User: A tyrosine on a loop marks this site on the DUF3168 domain-containing protein from Paenarthrobacter. What does a nanobody need to bind there?

Target: MASLPSALLWLIEYLDNNLTEEVRGEVPRNRPTVFVMVTTAGGDDRTSVTAAPQLLVESWADTILNAEALARKVDGLVGAAHGVTIDGVYCKGARRFGLPYESPVPESDAARYRQLVSLTFRRTE

Starting nanobody: QVQLQESGGGLVQAGGSLRLSCAASGSDFIPLAMGWYRQAPGKQREFVAISFESDTNYAGSVKGRFTISRDNAKNTVYLQMNSLEPEDTAVYYCNVGINGEGYWGQGTQVTVSA

The predicted pose of the binder on its target:
Amino acid sequence: MASLPSALLWLIEYLDNNLTEEVRGEVPRNRPTVFVMVTTAGGDDRTSVTAAPQLLVESWADTILNAEALARKVDGLVGAAHGVTIDGVYCKGARRFGLPYESPVPESDAARYRQLVSLTFRRTE
Amino acid sequence: QVQLQESGGGLVQAGGSLRLSCAASGSDFIPLAMGWYRQAPGKQREFVAISFESDTNYAGSVKGRFTISRDNAKNTVYLQMNSLEPEDTAVYYCNVGINGEGYWGQGTQVTVSA
């Protein structure tokens, strides 16, 4: 039985396939001015079932307006993820709760928006 | 079923204060995230404030005037709005993330007169 891939890695590849901006799982040492980052959101069995971890998607840019614009583009892509297959993994559902929200980066002039999402998957035949 | 009960809106003069509250019921899970958004006529719904575990943030336009807080025992989020300005006039929406699902309140009107 093949295990399902990490939801994190699937979403990074999906967004990378659909954006010109760089998509990463961590803040790079040579940080681009504009990029998207995906990490696991917090939470535990008191906040959610463990089979569908929540992800935190961040849109970084040079200004608040540019970060918001990127975040809205990312929001649209997540909403379109239902029905997409990557390397034999089919996205059964993509949930966004809330809209992207402004989340300034501590001790930085970078602008950032964040959004919480959750994805579910199955393998294709 | 998750139900959201919003309250605390109304009419207030500029410089005044209001406190919004939103209680979530109908789930065995505590919320991961609770927040507030607003929509003025003819505008897109915009972010106001969020309380998400390790992340408490505000829109730049309200920072220093508005304070979000939450009570996990009651699954309730609050928005204390001080030094209100006419530009704060909008319908305010509670947004709650529980068990991987997002829920929106029906909205409460806040009107700030000059």
């Amino acid at each position: 039985m093949a295990s399902l891939p990490s939801a994190l890695l699937w979403l990074i590849e999906y967004l990378d396939n659909n954006l010109t901006e760089e998509v990463r799982g961590e803040v790079p040492r040579n940080r681009p001015t504009v990029f998207v980052m995906v990490t696991t959101a917090g939470g535990d069995d008191r906040t959610s079932v463990t089979a569908a971890p929540q992800l935190l998607v961040e849109s970084w840019a040079d200004t608040i307006l540019n970060a918001e614009a990127l975040a809205r583009k990312v929001d649209g892509l997540v909403g379109a993820a239902h029905g997409v297959t990557i390397d034999g993994v089919y996205c059964k559902g993509a949930r966004r709760f809330g809209l992207p929200y402004e989340s300034p980066v501590p001790e930085s002039d970078a602008a950032r928006y964040r959004q919480l999402v959750s994805l579910t998957f199955r393998r294709t035949e | 079923q998750v139900q959201l009960q919003e309250s605390g809106g109304g009419l207030v003069q500029a410089g005044g204060s209001l406190r919004l509250s939103c209680a979530a019921s109908g789930s065995d899970f505590i919320p991961l995230a609770m927040g507030w958004y607003r929509q003025a006529p003819g505008k897109q719904r915009e972010f106001v404030a969020i309380s998400f575990e390790s992340d408490t943030n505000y829109a730049g336009s309200v920072k220093g005037r508005f304070t979000i807080s939450r009570d996990n025992a009651k699954n309730t989020v609050y928005l204390q709005m001080n030094s209100l300005e006419p530009e704060d006039t909008a319908v305010y929406y509670c947004n709650v993330g529980i068990n991987g699902e997002g829920y929106w309140g029906q909205g409460t009107q806040v009107t700030v007169s000059a």

Reply: Every structure and binding effect here is inferred by computation, not observed. Swaps are always in the binder, and each design is compared with the template, the best design so far.

User: Would Phe29→Leu, Leu32→His, Asp55→Glu and Gly100→Ile hurt the binder's grip?

Reply: Yes, they are predicted to weaken it greatly. In the template, binder Phe29 lies along the target's Arg46–Val49 stretch, Leu32 meets target Gln54, and Asp55 bonds to target Tyr101 and Arg114. Binder Gly100 just grazes the surface, so isoleucine may crowd it, but the variant has no reliable pose to confirm that.

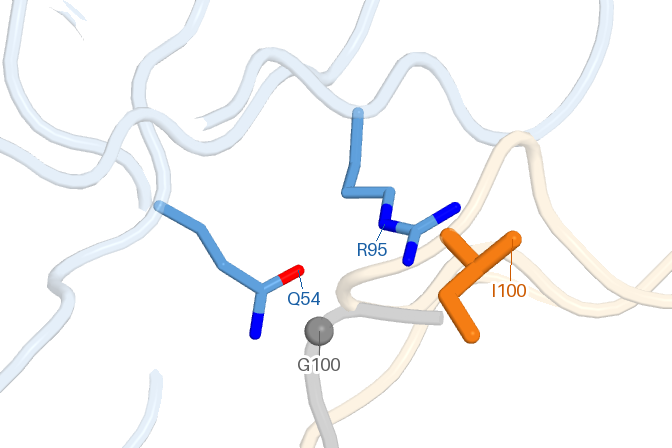
Gly100→Ile overlaid on the template's pose near target Gln54 and Arg95, with the old residue gray, the new orange and the target blue. Throughout, dashed lines are the polar contacts of just the one model drawn; some don't hold up in repeat predictions, and the text doesn't count them.

User: Do Leu32→Trp, Phe52→Trp, Asp55→Glu and Gly97→Ala make it stick better?

Reply: Yes, predicted binding improves, and this becomes the template. In CDR1, Trp32 reaches beyond target Gln54 to Ala41, Thr47, Phe97 and Leu116. In CDR2, Trp52 keeps the packing against target Ala41, Leu56 and Leu116, and its ring NH, which phenylalanine lacks, hydrogen-bonds to target Tyr101. Glu55 retains aspartate's bonds and also leans on that tyrosine, while Ala97 sets a methyl against target Phe97. Any of these could contribute.

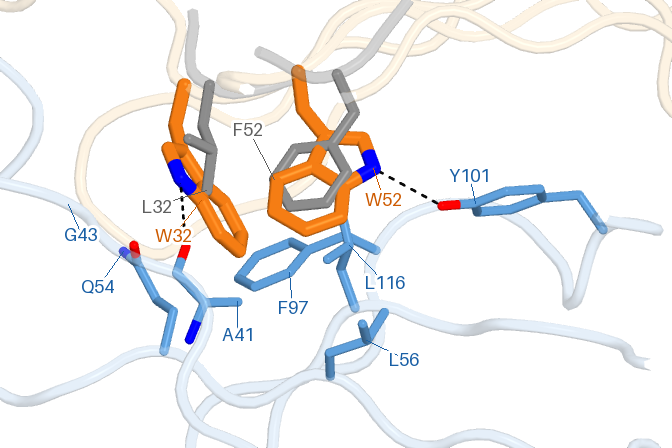
Leu32→Trp and Phe52→Trp among target Ala41, Gln54, Phe97, Tyr101 and Leu116.

User: Estimate whether Asn99→Thr with Gly100→Lys improves, impairs or maintains binding.

Reply: It likely impairs predicted binding severely. Binder Asn99 hydrogen-bonds to the backbone of target Thr47 and Val49, whereas the variant finds no convincing placement. Threonine may disturb those bonds, or lysine may sit badly near the positive target Arg95.

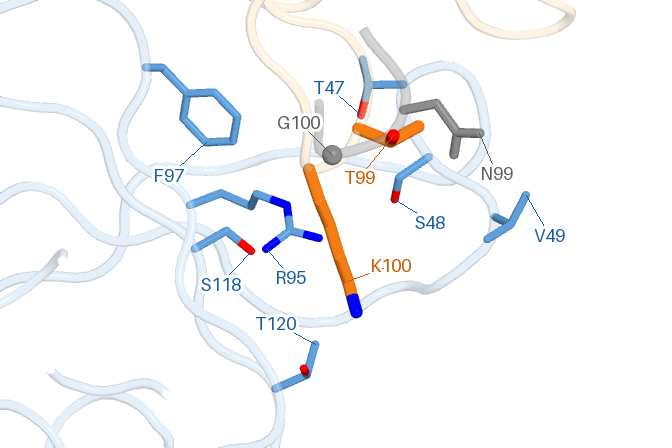
Asn99→Thr and Gly100→Lys overlaid on the template's pose near target Thr47, Val49 and Arg95.

User: Would Phe29→Tyr, Glu55→Pro, Asn57→Gln and Gly100→Glu be worth keeping?

Reply: No, computed binding declines sharply, leaving no trustworthy pose. Proline cannot reproduce Glu55's salt bridge to target Arg114, and glutamine may overshoot Asn57's bond to the target Glu102 backbone. The four effects cannot be separated.

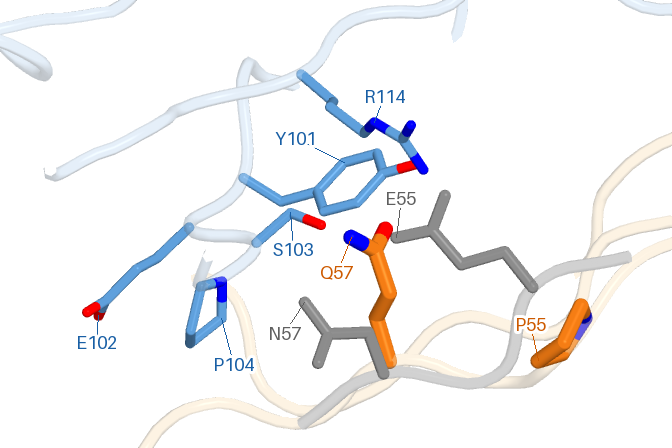
Glu55→Pro and Asn57→Gln overlaid on the template's pose near target Tyr101, Glu102 and Arg114.

User: Would Phe29→Ser, Ile30→Thr, Trp32→Leu and Trp52→Phe loosen the grip?

Reply: Yes, modelled binding weakens. Ser29 and Thr30 let go of the target loop around Arg46. Leu32 holds only target Gln54 and Leu116, and Phe52 loses target Ala41 and the bond to Tyr101. The smaller side chains seem to cover too little surface.

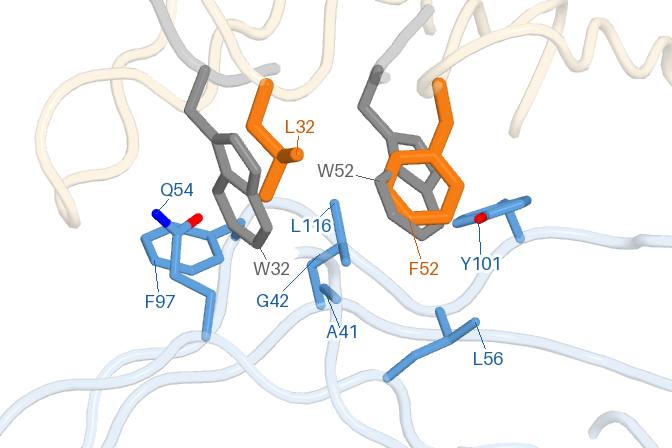
Trp32→Leu and Trp52→Phe near target Ala41, Gln54, Tyr101 and Leu116.

User: Does Trp32→Asn with Gly100→Thr give tighter binding?

Reply: No, the prediction is far worse, with no dependable pose. Small, polar asparagine probably cannot replace tryptophan's broad contact with target Phe97 and Leu116. Branched threonine may also restrict CDR3 where glycine lets it bend.

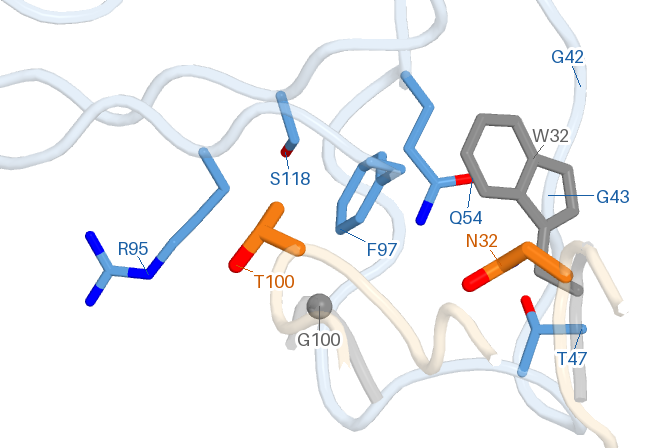
Trp32→Asn and Gly100→Thr overlaid on the template's pose near target Gln54, Arg95 and Phe97.

User: What is your estimate for Phe29→Tyr with Glu53→Gly?

Reply: The pair is expected to impair binding. Tyr29 only brushes target Val49, where phenylalanine covers the stretch from Arg46. Gly53 gives up glutamate's packing against target Gly42 and its bond to the Gly43 backbone. A new bond from binder Asn99 to the target Ala51 backbone apparently fails to compensate.

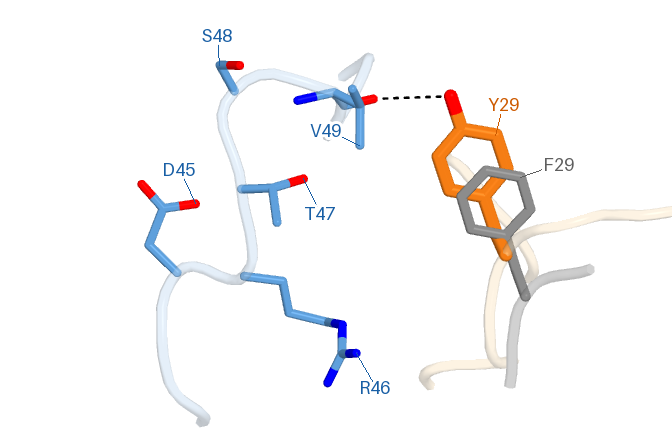
Phe29→Tyr beside target Asp45 through Val49.

User: If Trp32→Phe, Trp52→Phe, Glu55→Asp and Glu101→Gln were adopted, would they be worth retaining?

Reply: No, predicted binding falls steeply, and the placement becomes uncertain. The swaps look conservative, but both rings lose their hydrogen-bond donor, and neutral glutamine cannot keep binder Glu101's salt bridge to target Arg95. These losses may add up.

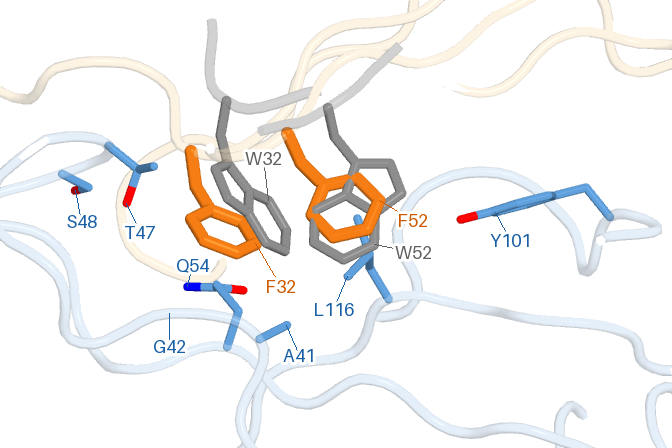
Trp32→Phe and Trp52→Phe near target Ala41, Gln54, Tyr101 and Leu116.

User: Would Phe29→Trp with Ala97→Ile hurt binding?

Reply: Yes, it should be much weaker, and no credible complex is predicted. Both swaps enlarge side chains that already touch the target, Phe29 at the target's Arg46 loop and Ala97 at target Phe97. There may be no room at one or both.

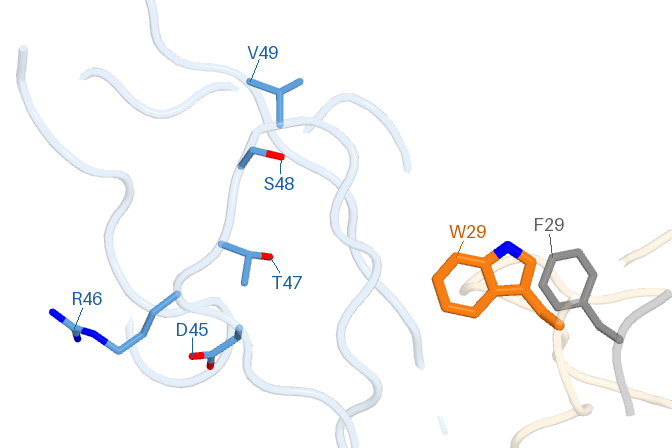
Phe29→Trp beside target Asp45 through Val49.

User: Do Phe29→Tyr, Ile30→Asp and Ile98→Asn help it stick?

Reply: No, computed binding is far worse. Binder Ile30 rests against target Arg46 and Thr47, and binder Ile98 skims the latter. Aspartate might seem a partner for that arginine, but no settled pose supports the pairing. Making both isoleucines polar may cost packing or loop shape.

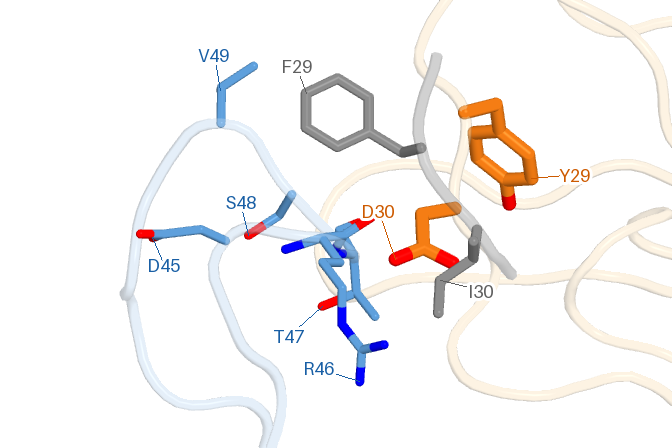
Phe29→Tyr and Ile30→Asp overlaid on the template's pose beside target Asp45 through Val49.

User: Do Phe29→Leu, Ile50→Met and Gly100→Asn improve, impair or maintain binding?

Reply: They are predicted to impair it greatly, with no clear pose. Binder Ile50 supports target Tyr101, and flexible methionine may do so less well. Phe29 and Gly100 are also replaced again, so the cause stays open.

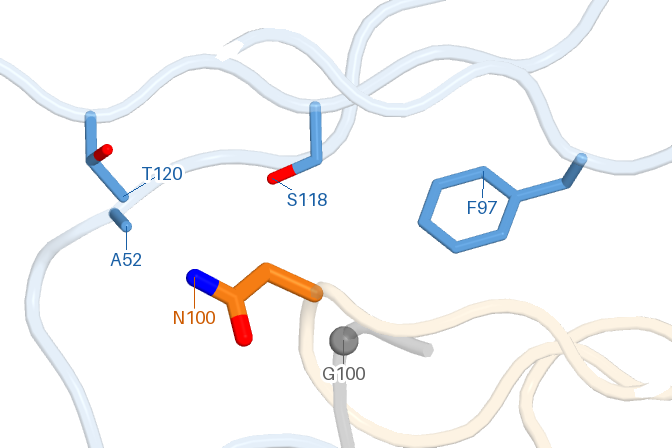
Gly100→Asn near target Ala52, Phe97, Ser118 and Thr120.

User: Would Ala33→Leu with Gly102→Asn be worth keeping?

Reply: Yes, predicted binding improves greatly, making this the template. The old residues hardly reach the target. Leu33 now packs against target Leu116, while Asn102 rests on target Phe97 and hydrogen-bonds to the backbone of Arg96 and Gly98. The binder's framework also gains contact with target Arg72, though Trp32 leaves target Ala41. Each swap plausibly fills a gap with matching chemistry: hydrocarbon against leucine, an amide against backbone.

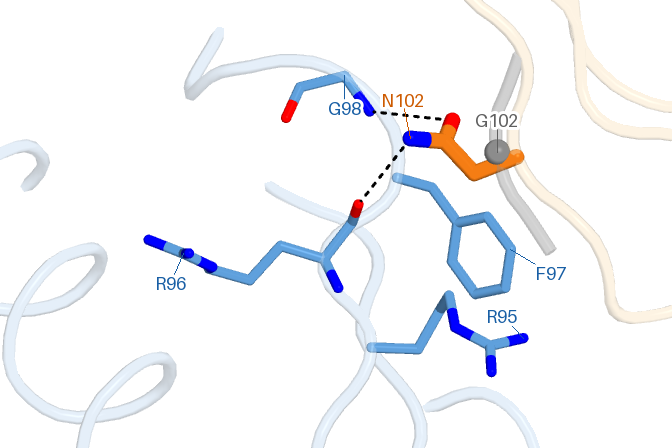
Gly102→Asn beside target Arg95, Arg96, Phe97 and Gly98.

User: Would Trp52→Phe with Asn102→Gly weaken the grip?

Reply: Yes, by a large predicted margin. Phe52 keeps target Leu116 but loses Ala41, Leu56 and the bond to Tyr101. Gly102 forfeits the bonds to target Arg96 and Gly98. Separate parts of the interface suffer together, so neither swap takes all the blame.

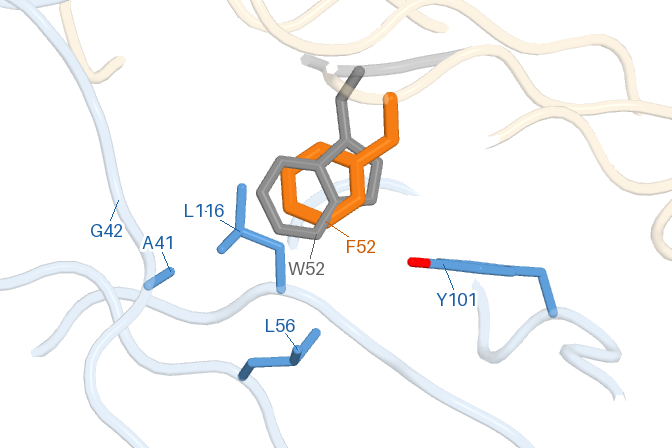
Trp52→Phe near target Ala41, Leu56, Tyr101 and Leu116.

User: Do Phe29→Met, Trp32→Tyr, Ile50→Leu and Glu53→Arg make it hold better?

Reply: No, modelled binding is much worse, without a reliable placement. Binder Phe29 has no lasting contact in this template, so suspicion falls more on the others. Tyr32 and Leu50 may fit less well against target Phe97 and Tyr101, respectively, and Arg53 puts a longer side chain of reversed charge beside target Gly42 and Gly43.

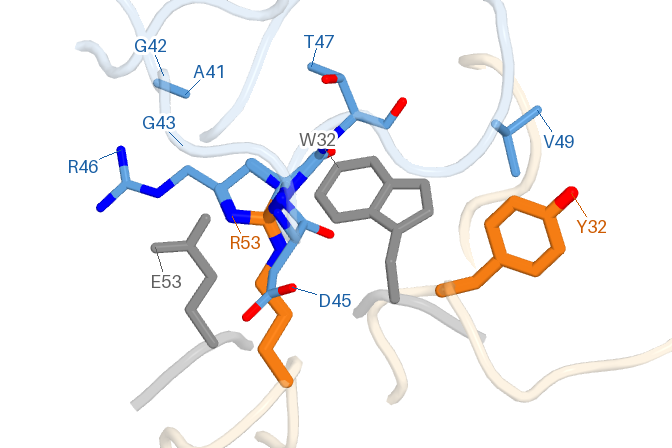
Glu53→Arg and Trp32→Tyr near target Ala41, Gly42, Gly43 and Arg46.

User: Estimate the effect of Ile30→Ser, Thr56→Glu and Glu101→Asp.

Reply: They are expected to improve binding, and all three enter the template. The contacts do not explain why. Binder positions 30 and 56 make no stable contact before or after, and Asp101 simply preserves the salt bridge to target Arg95.

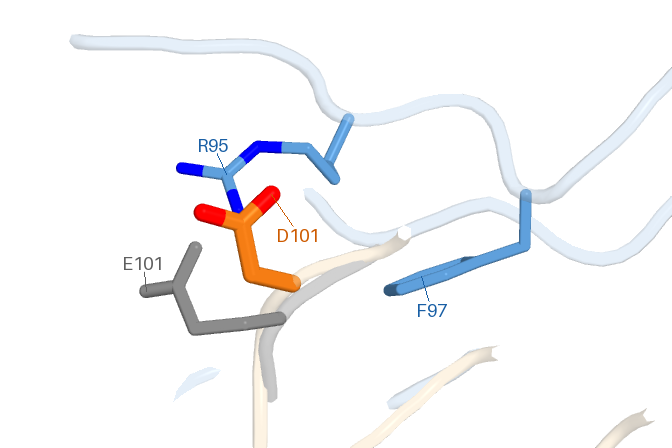
Glu101→Asp near target Arg95 and Phe97.

User: Would Trp32→Gly, Tyr58→Gln, Asn95→Asp and Gly100→Ile be worth adopting?

Reply: No, predicted binding drops heavily. Gly32 abandons target Gln54, Phe97 and Leu116, the most visible loss, and binder Trp52 loses its bond to target Tyr101. Gln58 sheds only a faint contact. Asp95 gains a bond to the target Gly98 backbone and Ile100 keeps glycine's backbone bond to target Arg95, evidently without making up the difference.

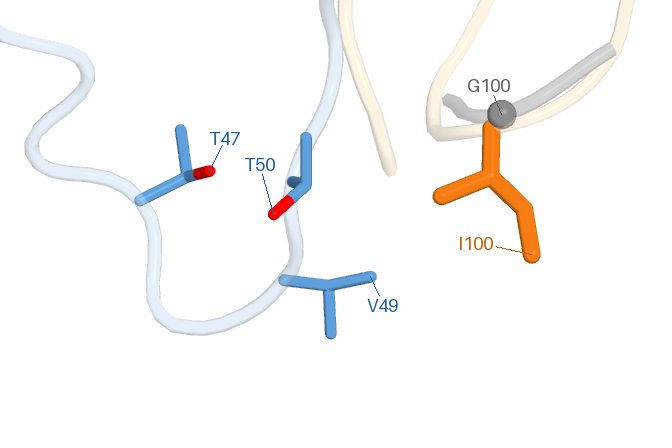
Gly100→Ile near target Thr47, Val49 and Thr50.

User: Would Trp52→Phe, Asn99→Ser and Asn102→Gly hurt the grip?

Reply: Yes, computed binding is far weaker. Phe52 again holds only target Leu116, Gly102 loses the bonds to the target backbone, and binder Glu55 no longer bonds to target Tyr101 or Arg114. Ser99 gives up a glancing contact with target Val49, but the other two swaps already fare badly without it.

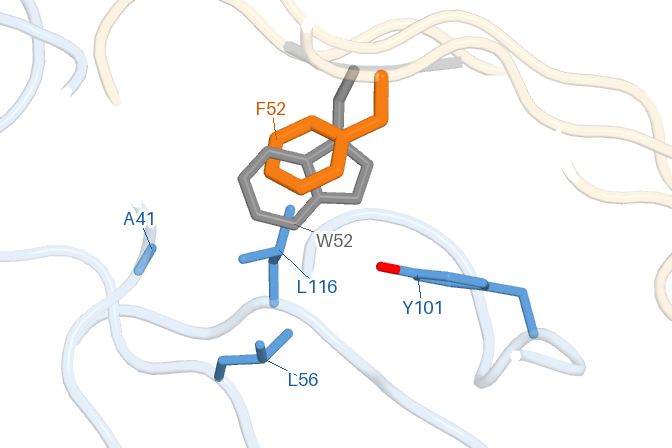
Trp52→Phe among target Ala41, Leu56, Tyr101 and Leu116.

User: Does Ile50→Leu with Asp101→Ala make it stick better?

Reply: No, predicted binding is far worse, and the binder shifts. Leu50 still touches target Tyr101, but Ala101 cannot pair with target Arg95. Binder Trp52 also leaves target Ala41, and Glu55 loses its bond to target Tyr101. The missing charge is a likely cause, though leucine's shape may contribute.

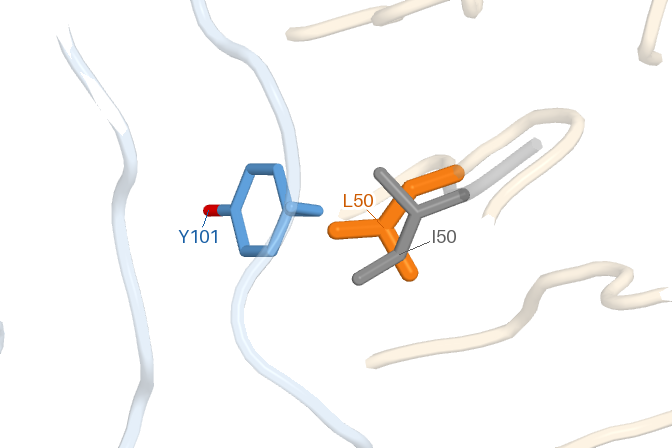
Ile50→Leu beside target Tyr101.

User: Which design comes out best overall?

Reply: The one combining Ile30→Ser, Leu32→Trp, Ala33→Leu, Phe52→Trp, Asp55→Glu, Thr56→Glu, Gly97→Ala, Glu101→Asp and Gly102→Asn. It is predicted to bind far better than the start, with a confidently modelled interface.

Its sequence: QVQLQESGGGLVQAGGSLRLSCAASGSDFSPWLMGWYRQAPGKQREFVAISWESEENYAGSVKGRFTISRDNAKNTVYLQMNSLEPEDTAVYYCNVAINGDNYWGQGTQVTVSA

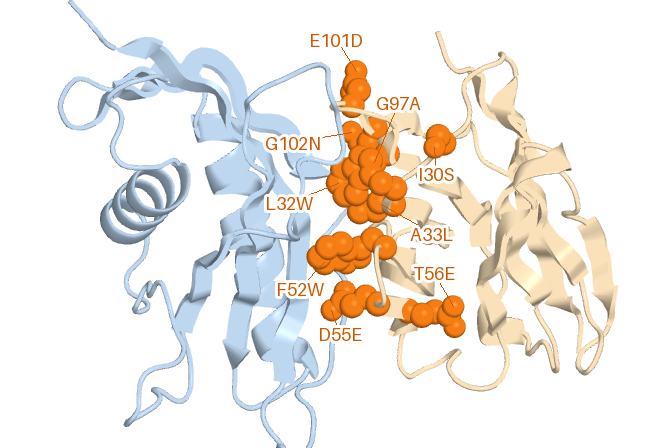
The whole final complex, with the target pale blue, the binder pale orange and side chains that differ from the start as orange spheres.

User: What does this target want from a binder?

Reply: The predictions favor hydrophobic cover over target Phe97 and Leu116, supplied by large rings at binder Trp32 and Trp52, aliphatic Leu33 and small Ala97. Around target Tyr101, they favor packing from binder Phe47 and Ile50, with hydrogen bonds from Trp52 and Glu55. The binder's framework Tyr37 and Trp104 cover target Gly98 and Leu99, though neither is varied.

They also favor acids at binder positions 55 and 101, facing target Arg114 and Arg95, and an amide at binder position 102 to meet the target backbone.

They disfavor shrinking the tryptophans, removing those acids or replacing binder Gly100. Since the swaps all come in groups, each preference is an inference, but the pattern is to fill gaps while preserving the salt bridges and hydrogen bonds.